User: The target is a YtkA-like domain-containing protein from Epsilonproteobacteria.

Target sequence: MKKIASMLLFLFLIGSTLQGAGFEKHGQVGDLHIDITSKKSLVKGLNDLTIQITKDGKYLNDAKVIFKVFMPQMPGMPYMEDKKKAKFIKDGKYIVKVNFSMRGTWQIRVYITTKDGEKYLYKSSVNI

Starting nanobody, numbered sequentially along the chain: EVQLVESGGGLVQAGGSLRLSCVASGITLRDGELAWYRQPPGNERDWVATIMDDLEIYADSVKGRFTVSRDNAKNTLYLQMNSLEPEDTATYYCWDERNNIWGQGTLVTVSS

A model of the two together, with the target as the first chain:
């Protein structure tokens, strides 16, 4: 017989707030889970983002985290990027202030280097 | 006009090595994200390796066997491929993030 499954579905509740609803993006790369959140909806200009990283269910507290957003060059639109080292605060959380300098689709790259030297690249996008 | 041209592909036996080159023209390659992708026959394009500033990051399937590097004086991105396996058979493309430009690709076939 078999069995197993009940691994841990513990937390997913959508904590929905609604006024100017915040931003959330959830992802996984290798054995890392990555949550990128903001208290407010993302806007053109400066935005405060929190990146929370867990590895095998435990907070990853001592990583180097580089957060980059960019728009590729296109006819009539120059290449634009903002790249910052996120600052660790606690409980796997890293904060960064990021500038989306115009509206449109921005590519997200999160470069993560663990203390033991493992390197991860998380790729995503967002519309502003 | 910006153009990327890959070269160095070919037929090689399993266990062998190849070095791919990607030469840029119309621009100077700079510190930024440069990447190699590959498209196996009949499949979608897969990420292989990225070089960004001084970071080199690899897909799990090639880690330890492939090395990405950049020679700014020659305006060239390289992919050194060692210990090749038949599963590495693909058309290999380079990509320049800043200009959103892909090369035309170079075919690598790893036999037996």
């Amino acid at each position: 017989m078999k069995k197993i499954a009940s691994m841990l579905l513990f937390l997913f509740l959508i904590g929905s707030t609604l006024q100017g609803a915040g931003f959330e993006k959830h992802g996984q790369v290798g054995d890392l889970h990555i949550d990128i959140t903001s208290k407010k909806s993302l806007v053109k200009g400066l935005n405060d983002l929190t990146i929370q990283i867990t590895k095998d269910g435990k907070y990853l507290n001592d990583a180097k985290v580089i957060f980059k957003v960019f728009m590729p060059q296109m006819p009539g639109m120059p290449y634009m990027e903002d790249k910052k080292k996120a600052k660790f605060i606690k409980d796997g959380k890293y904060i960064v202030k990021v500038n989306f300098s115009m509206r449109g689709t921005w590519q997200i790259r999160v470069y993560i280097t663990t203390k033991d030297g493992e390197k991860y690249l998380y790729k995503s996008s967002v519309n502003i | 006009e910006v153009q990327l041209v890959e070269s160095g592909g070919g037929l090689v036996q399993a266990g062998g090595s190849l070095r791919l080159s990607c030469v840029a023209s119309g621009i100077t390659l700079r510190d930024g994200e440069l990447a190699w992708y590959r498209q196996p026959p009949g499949n979608e394009r897969d990420w292989v390796a990225t070089i960004m500033d001084d970071l080199e990051i690899y897909a799990d399937s090639v880690k330890g066997r492939f090395t990405v590097s950049r020679d700014n004086a020659k305006n060239t991105l390289y992919l050194q491929m060692n210990s090749l396996e038949p599963e590495d058979t693909a058309t290999y493309y380079c990509w320049d993030e800043r200009n959103n430009i892909w090369g035309q690709g170079t075919l690598v076939t790893v036999s037996s």

Advisor: The structures and binding effects that follow may be plausible, but all are computed rather than measured.

User: The first step is D53N, in the nanobody's CDR2. What happens?

Advisor: It is predicted to weaken binding. Asp53 forms a salt bridge with the target's Lys83, whereas the Asn variant cannot be placed reliably on the target. Asn is nearly the same size but neutral, so the negative charge probably matters. The starting sequence remains the working design.

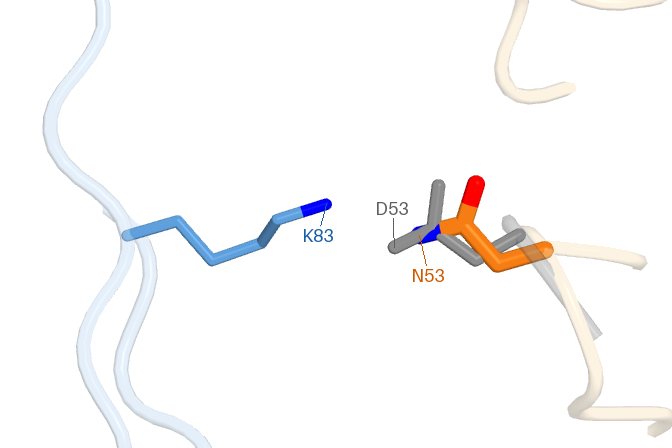
D53N beside the target's Lys83, with the old side chain in gray, the new one in orange and target residues in blue. These views use one predicted model apiece and draw its polar contacts as dashes; the discussion ignores those that don't recur across predictions.

User: What about E97I, in CDR3?

Advisor: This ranks worse and is set aside. Glu97 pairs with the target's Lys68 and lies against its Phe70. Ile could suit the aromatic ring but cannot form a salt bridge, and the variant's binding mode is uncertain.

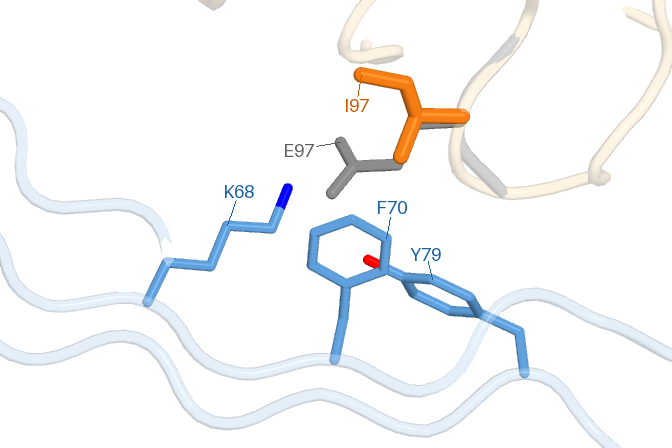
E97I with target residues Lys68, Phe70 and Tyr79.

User: How does L55V, in CDR2, fare?

Advisor: The calculation disfavors it, so Leu55 stays. Leu rests against the target's Tyr111 and Lys119, while no dependable complex emerges with Val. The shorter side chain may not reach those partners.

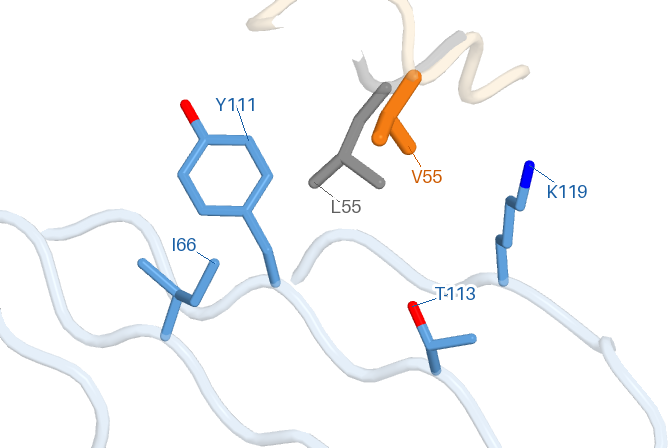
L55V with target residues Ile66, Tyr111, Thr113 and Lys119.

User: And L55W at the same position?

Advisor: L55W is expected to enhance affinity and becomes the working design. Trp keeps the contacts with Tyr111 and Lys119, extends to the target's Tyr120 and Leu121, and hydrogen-bonds to its Thr113. The broad indole ring, with its NH donor, seems well suited to these strands.

Other nanobody residues adjust too. The backbone of Glu56 gains a hydrogen bond to Lys119, and Glu33 settles against Tyr111 while Glu97 takes over its salt bridge to the target's Arg109. Tyr37 loses a hydrogen bond to the target's Lys123, and Asn100 loses touch with the target's Pro72.

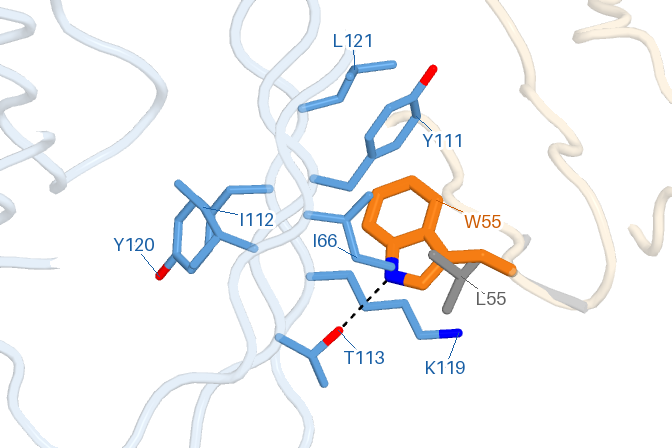
L55W with target residues including Tyr111, Thr113, Lys119, Tyr120 and Leu121.

User: With Trp55 in place, what does E97D do?

Advisor: It ranks far worse and is dropped. Glu97 now bridges to both Lys68 and Arg109 on the target while touching Phe70. Asp keeps the charge but is one methylene shorter, which may strain that arrangement. With no trustworthy placement of the variant, this remains a guess.

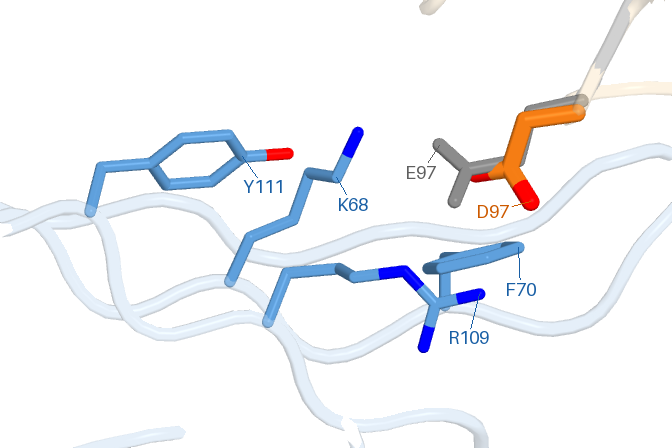
E97D laid onto the earlier design's pose, with target residues Lys68, Phe70, Arg109 and Tyr111.

User: What does E97I do in this background?

Advisor: The result is a poorer predicted binder, so Glu97 stays. Ile still touches the target's Phe70, but the salt bridges to Lys68 and Arg109 are gone. Nonpolar contact alone apparently cannot replace the charge pairing.

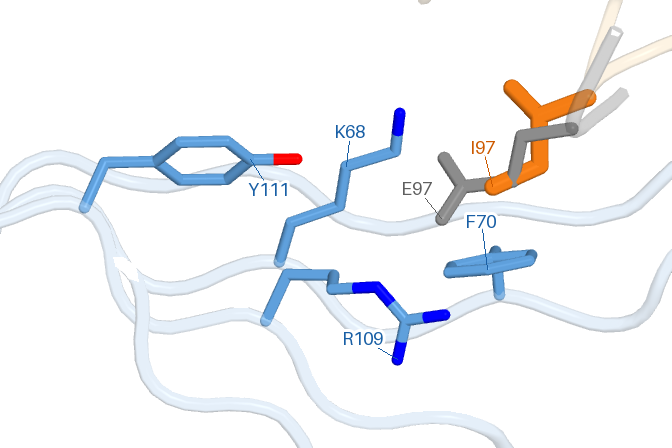
E97I with target residues Lys68, Phe70, Arg109 and Tyr111.

User: Next is M52E, in CDR2. What is the outcome?

Advisor: M52E is predicted to weaken binding greatly and is not kept. Met52 nestles against the target's Lys83 and Tyr111, and with Glu the complex is poorly defined. A nearby lysine might seem to invite an acid, but this spot probably needs a flexible, nonpolar side chain, and partly burying a carboxylate is costly.

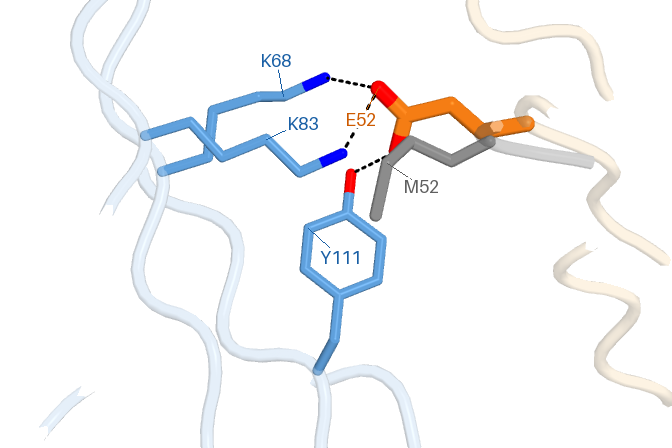
M52E with target residues Lys68, Lys83 and Tyr111.

User: How about R98W, in CDR3?

Advisor: It is strongly disfavored by the calculation, and Arg98 stays. Arg lies along Tyr79 in a target loop and makes a backbone-to-backbone hydrogen bond with the target's Gln73. The Trp variant finds no convincing position. A rigid, bulky ring may be a poor substitute for the long, flexible, charged Arg.

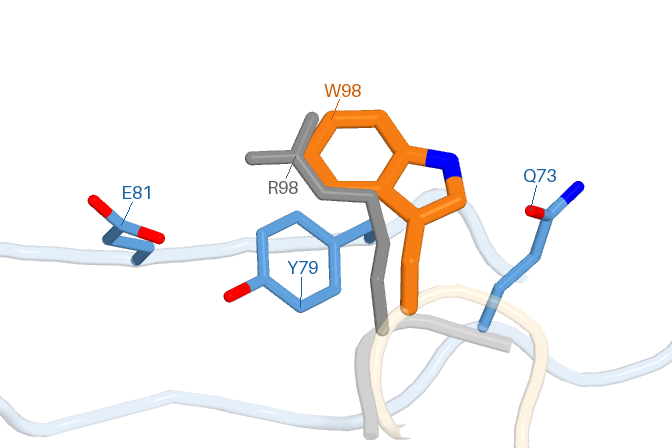
R98W with target residues Gln73, Tyr79 and Glu81.

User: What does I57H change in CDR2?

Advisor: Predicted binding is about the same, and the working design keeps Ile57. Ile touches the target's Lys119, Tyr120 and Leu121, while His retains only Lys119. That suggests the contacts with Tyr120 and Leu121 from this position are not essential.

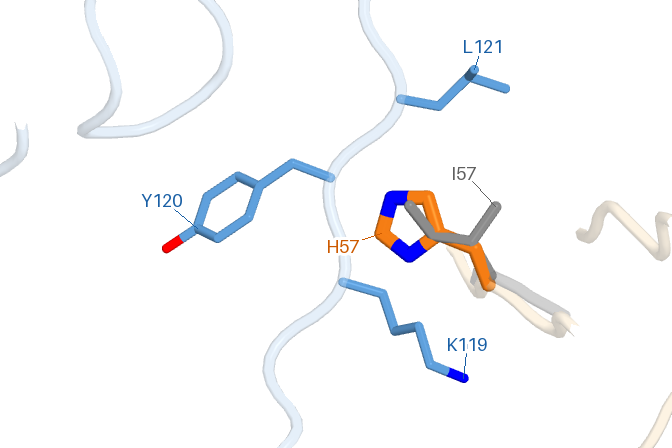
I57H with target residues Lys119, Tyr120 and Leu121.

User: And its neighbor, with E56L?

Advisor: This mutation is expected to reduce affinity sharply and is discarded. Glu56 holds the target's Lys119 through a backbone hydrogen bond, which Leu could in principle also make, yet the variant has no reliable docking arrangement. The contacts do not explain the loss.

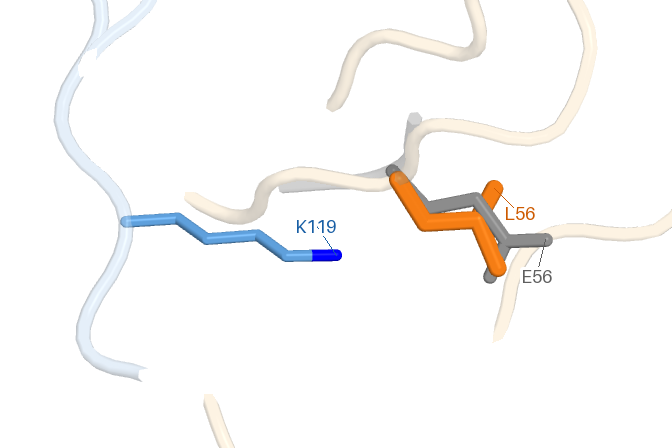
E56L beside the target's Lys119.

User: What happens with E56T?

Advisor: It is a better predicted binder, and Thr56 joins Trp55 in the working design. The backbone hydrogen bond to Lys119 persists with no new contact, so the reason is unclear. Taken with the Leu result, this suggests that the position needs no negative charge but may prefer a polar side chain. Thr also tends to favor an extended backbone, which could steady that bond.

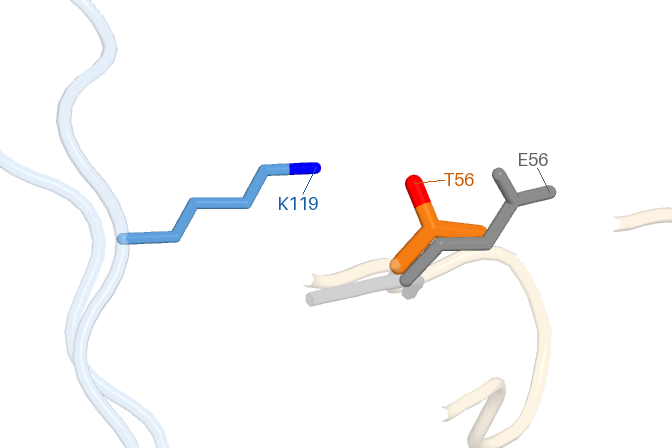
E56T beside the target's Lys119.

User: With Trp55 and Thr56 together, how does E97D rank?

Advisor: It ranks worse, and Glu97 is retained. This time Asp makes the same contacts as Glu, bridging to the target's Lys68 and Arg109 and touching Phe70. The longer Glu may reach them with better geometry, though the contacts alone show no difference.

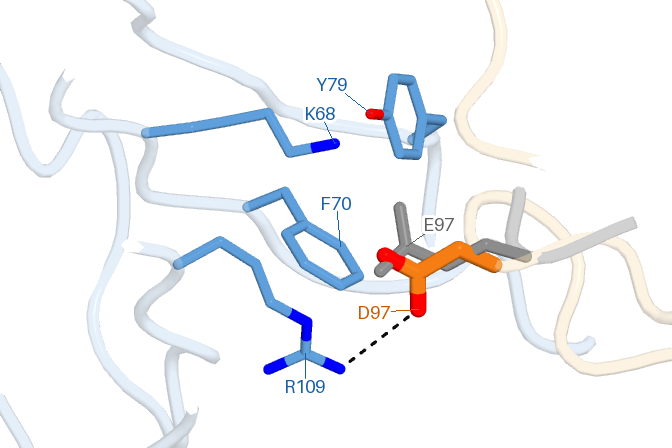
E97D with target residues Lys68, Phe70, Tyr79 and Arg109.

User: What is the effect of R98L?

Advisor: A large drop in affinity is predicted, so it is not carried forward. Leu keeps Arg's contact with the target's Tyr79 and adds Phe70, but the nanobody's Glu97 loses its salt bridge to Arg109. Since Trp also fares badly here, hydrophobic contact seems unable to replace Arg, which may help position CDR3.

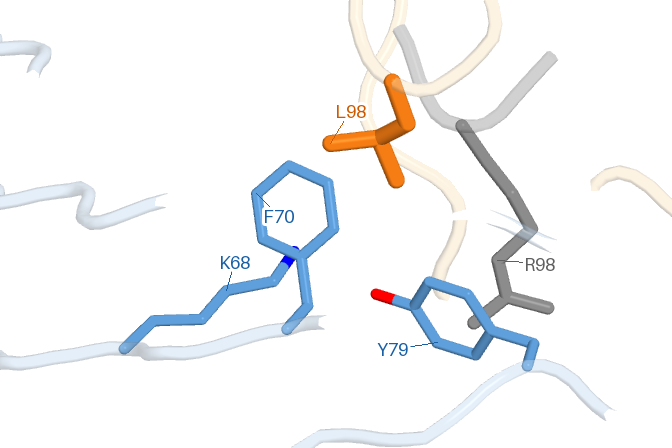
R98L with the old binder laid onto the new pose, showing target residues Lys68, Phe70 and Tyr79.

User: What about W55V?

Advisor: The calculation disfavors it heavily, and Trp55 stays. Trp spans the target's Tyr111, Lys119, Tyr120 and Leu121 and hydrogen-bonds to Thr113. Val can neither cover that surface nor offer a side-chain hydrogen bond, and its complex is uncertain. Predicted binding here follows size, with Trp ahead of Leu and Val behind both.

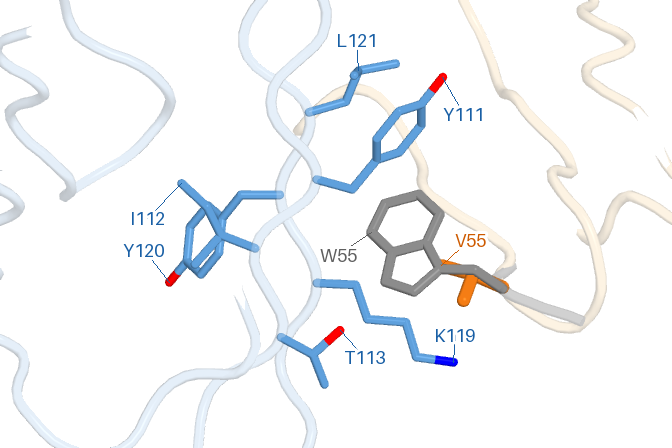
W55V with target residues including Tyr111, Thr113, Lys119, Tyr120 and Leu121.

User: How does N100Q, in CDR3, turn out?

Advisor: It is predicted to strengthen binding and enters the working design. Asn100 has no consistent contact with the target at this stage, whereas Gln reaches Pro72 in a target loop. The extra methylene probably supplies the reach while keeping the amide. The gain comes even though the nanobody's Glu97 loses its salt bridge to Lys68.

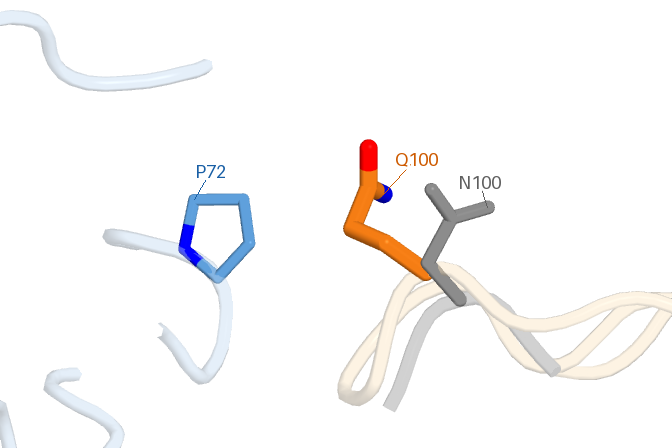
N100Q beside the target's Pro72.

User: And I57P, in CDR2?

Advisor: I57P ranks far worse and is rejected. Ile57 currently touches the target's Lys119 and Tyr120, and Pro keeps only Lys119. His is tolerated with that same lone contact, so the likelier cause is proline's constrained backbone.

Consistent with this, the nanobody's Thr56 loses its backbone hydrogen bond to Lys119, Met52 leaves the target's Ile66, and Glu97 leaves Phe70. Tyr37 gains a hydrogen bond and Glu97 a salt bridge, both to the target's Lys123, but these evidently do not compensate.

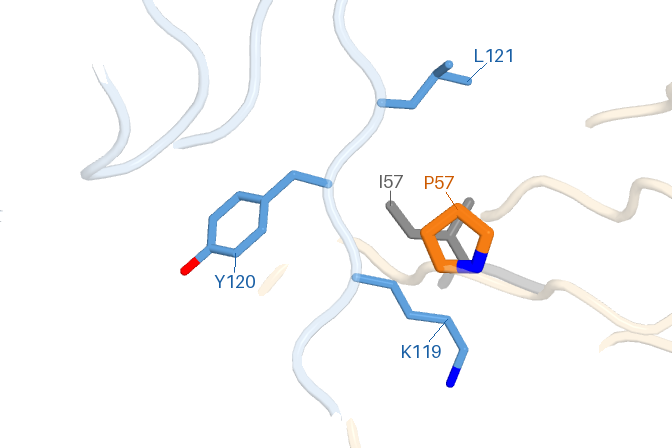
I57P with target residues Lys119, Tyr120 and Leu121.

User: Which design is best overall, and what does this target want from a binder?

Advisor: The best carries L55W/E56T/N100Q. It ranks far better than the start, and its interface is predicted with confidence.

Final sequence: EVQLVESGGGLVQAGGSLRLSCVASGITLRDGELAWYRQPPGNERDWVATIMDDWTIYADSVKGRFTVSRDNAKNTLYLQMNSLEPEDTATYYCWDERNQIWGQGTLVTVSS

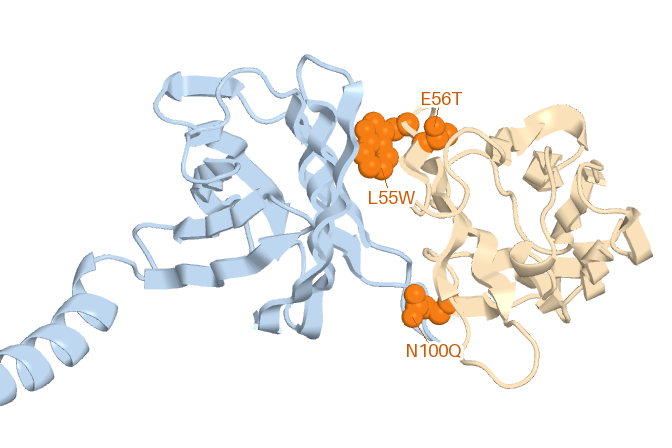
The whole final complex, with the target in pale blue, the binder in pale orange and the side chains that differ from the start as orange spheres.

In CDR2, the predictions favor a large aromatic residue at 55, where Trp covers the target's Tyr111 and Lys119 to Leu121 and hydrogen-bonds to Thr113. They prefer Thr at 56, with its backbone bonded to Lys119, and accept either Ile or His at 57. Nonpolar Met52 is favored against the target's Ile66, Lys83 and Tyr111.

The target's basic residues appear to want acidic partners. The nanobody's Asp53 pairs with Lys83, and its Glu97 pairs with Arg109 while touching Phe70. Glu33 in CDR1 pairs with Lys68 and hydrogen-bonds to Tyr111, though no step tests it. Against the target's loops, the predictions favor long, polar CDR3 side chains: Arg98 along Tyr79, with its backbone bonded to Gln73, and Gln100 at Pro72.

They disfavor removing the charge at 53 or 97, shortening Glu97, placing an acid at 52 and shrinking 55. They also argue against Leu at 56, Pro at 57, and Leu or Trp in place of Arg98.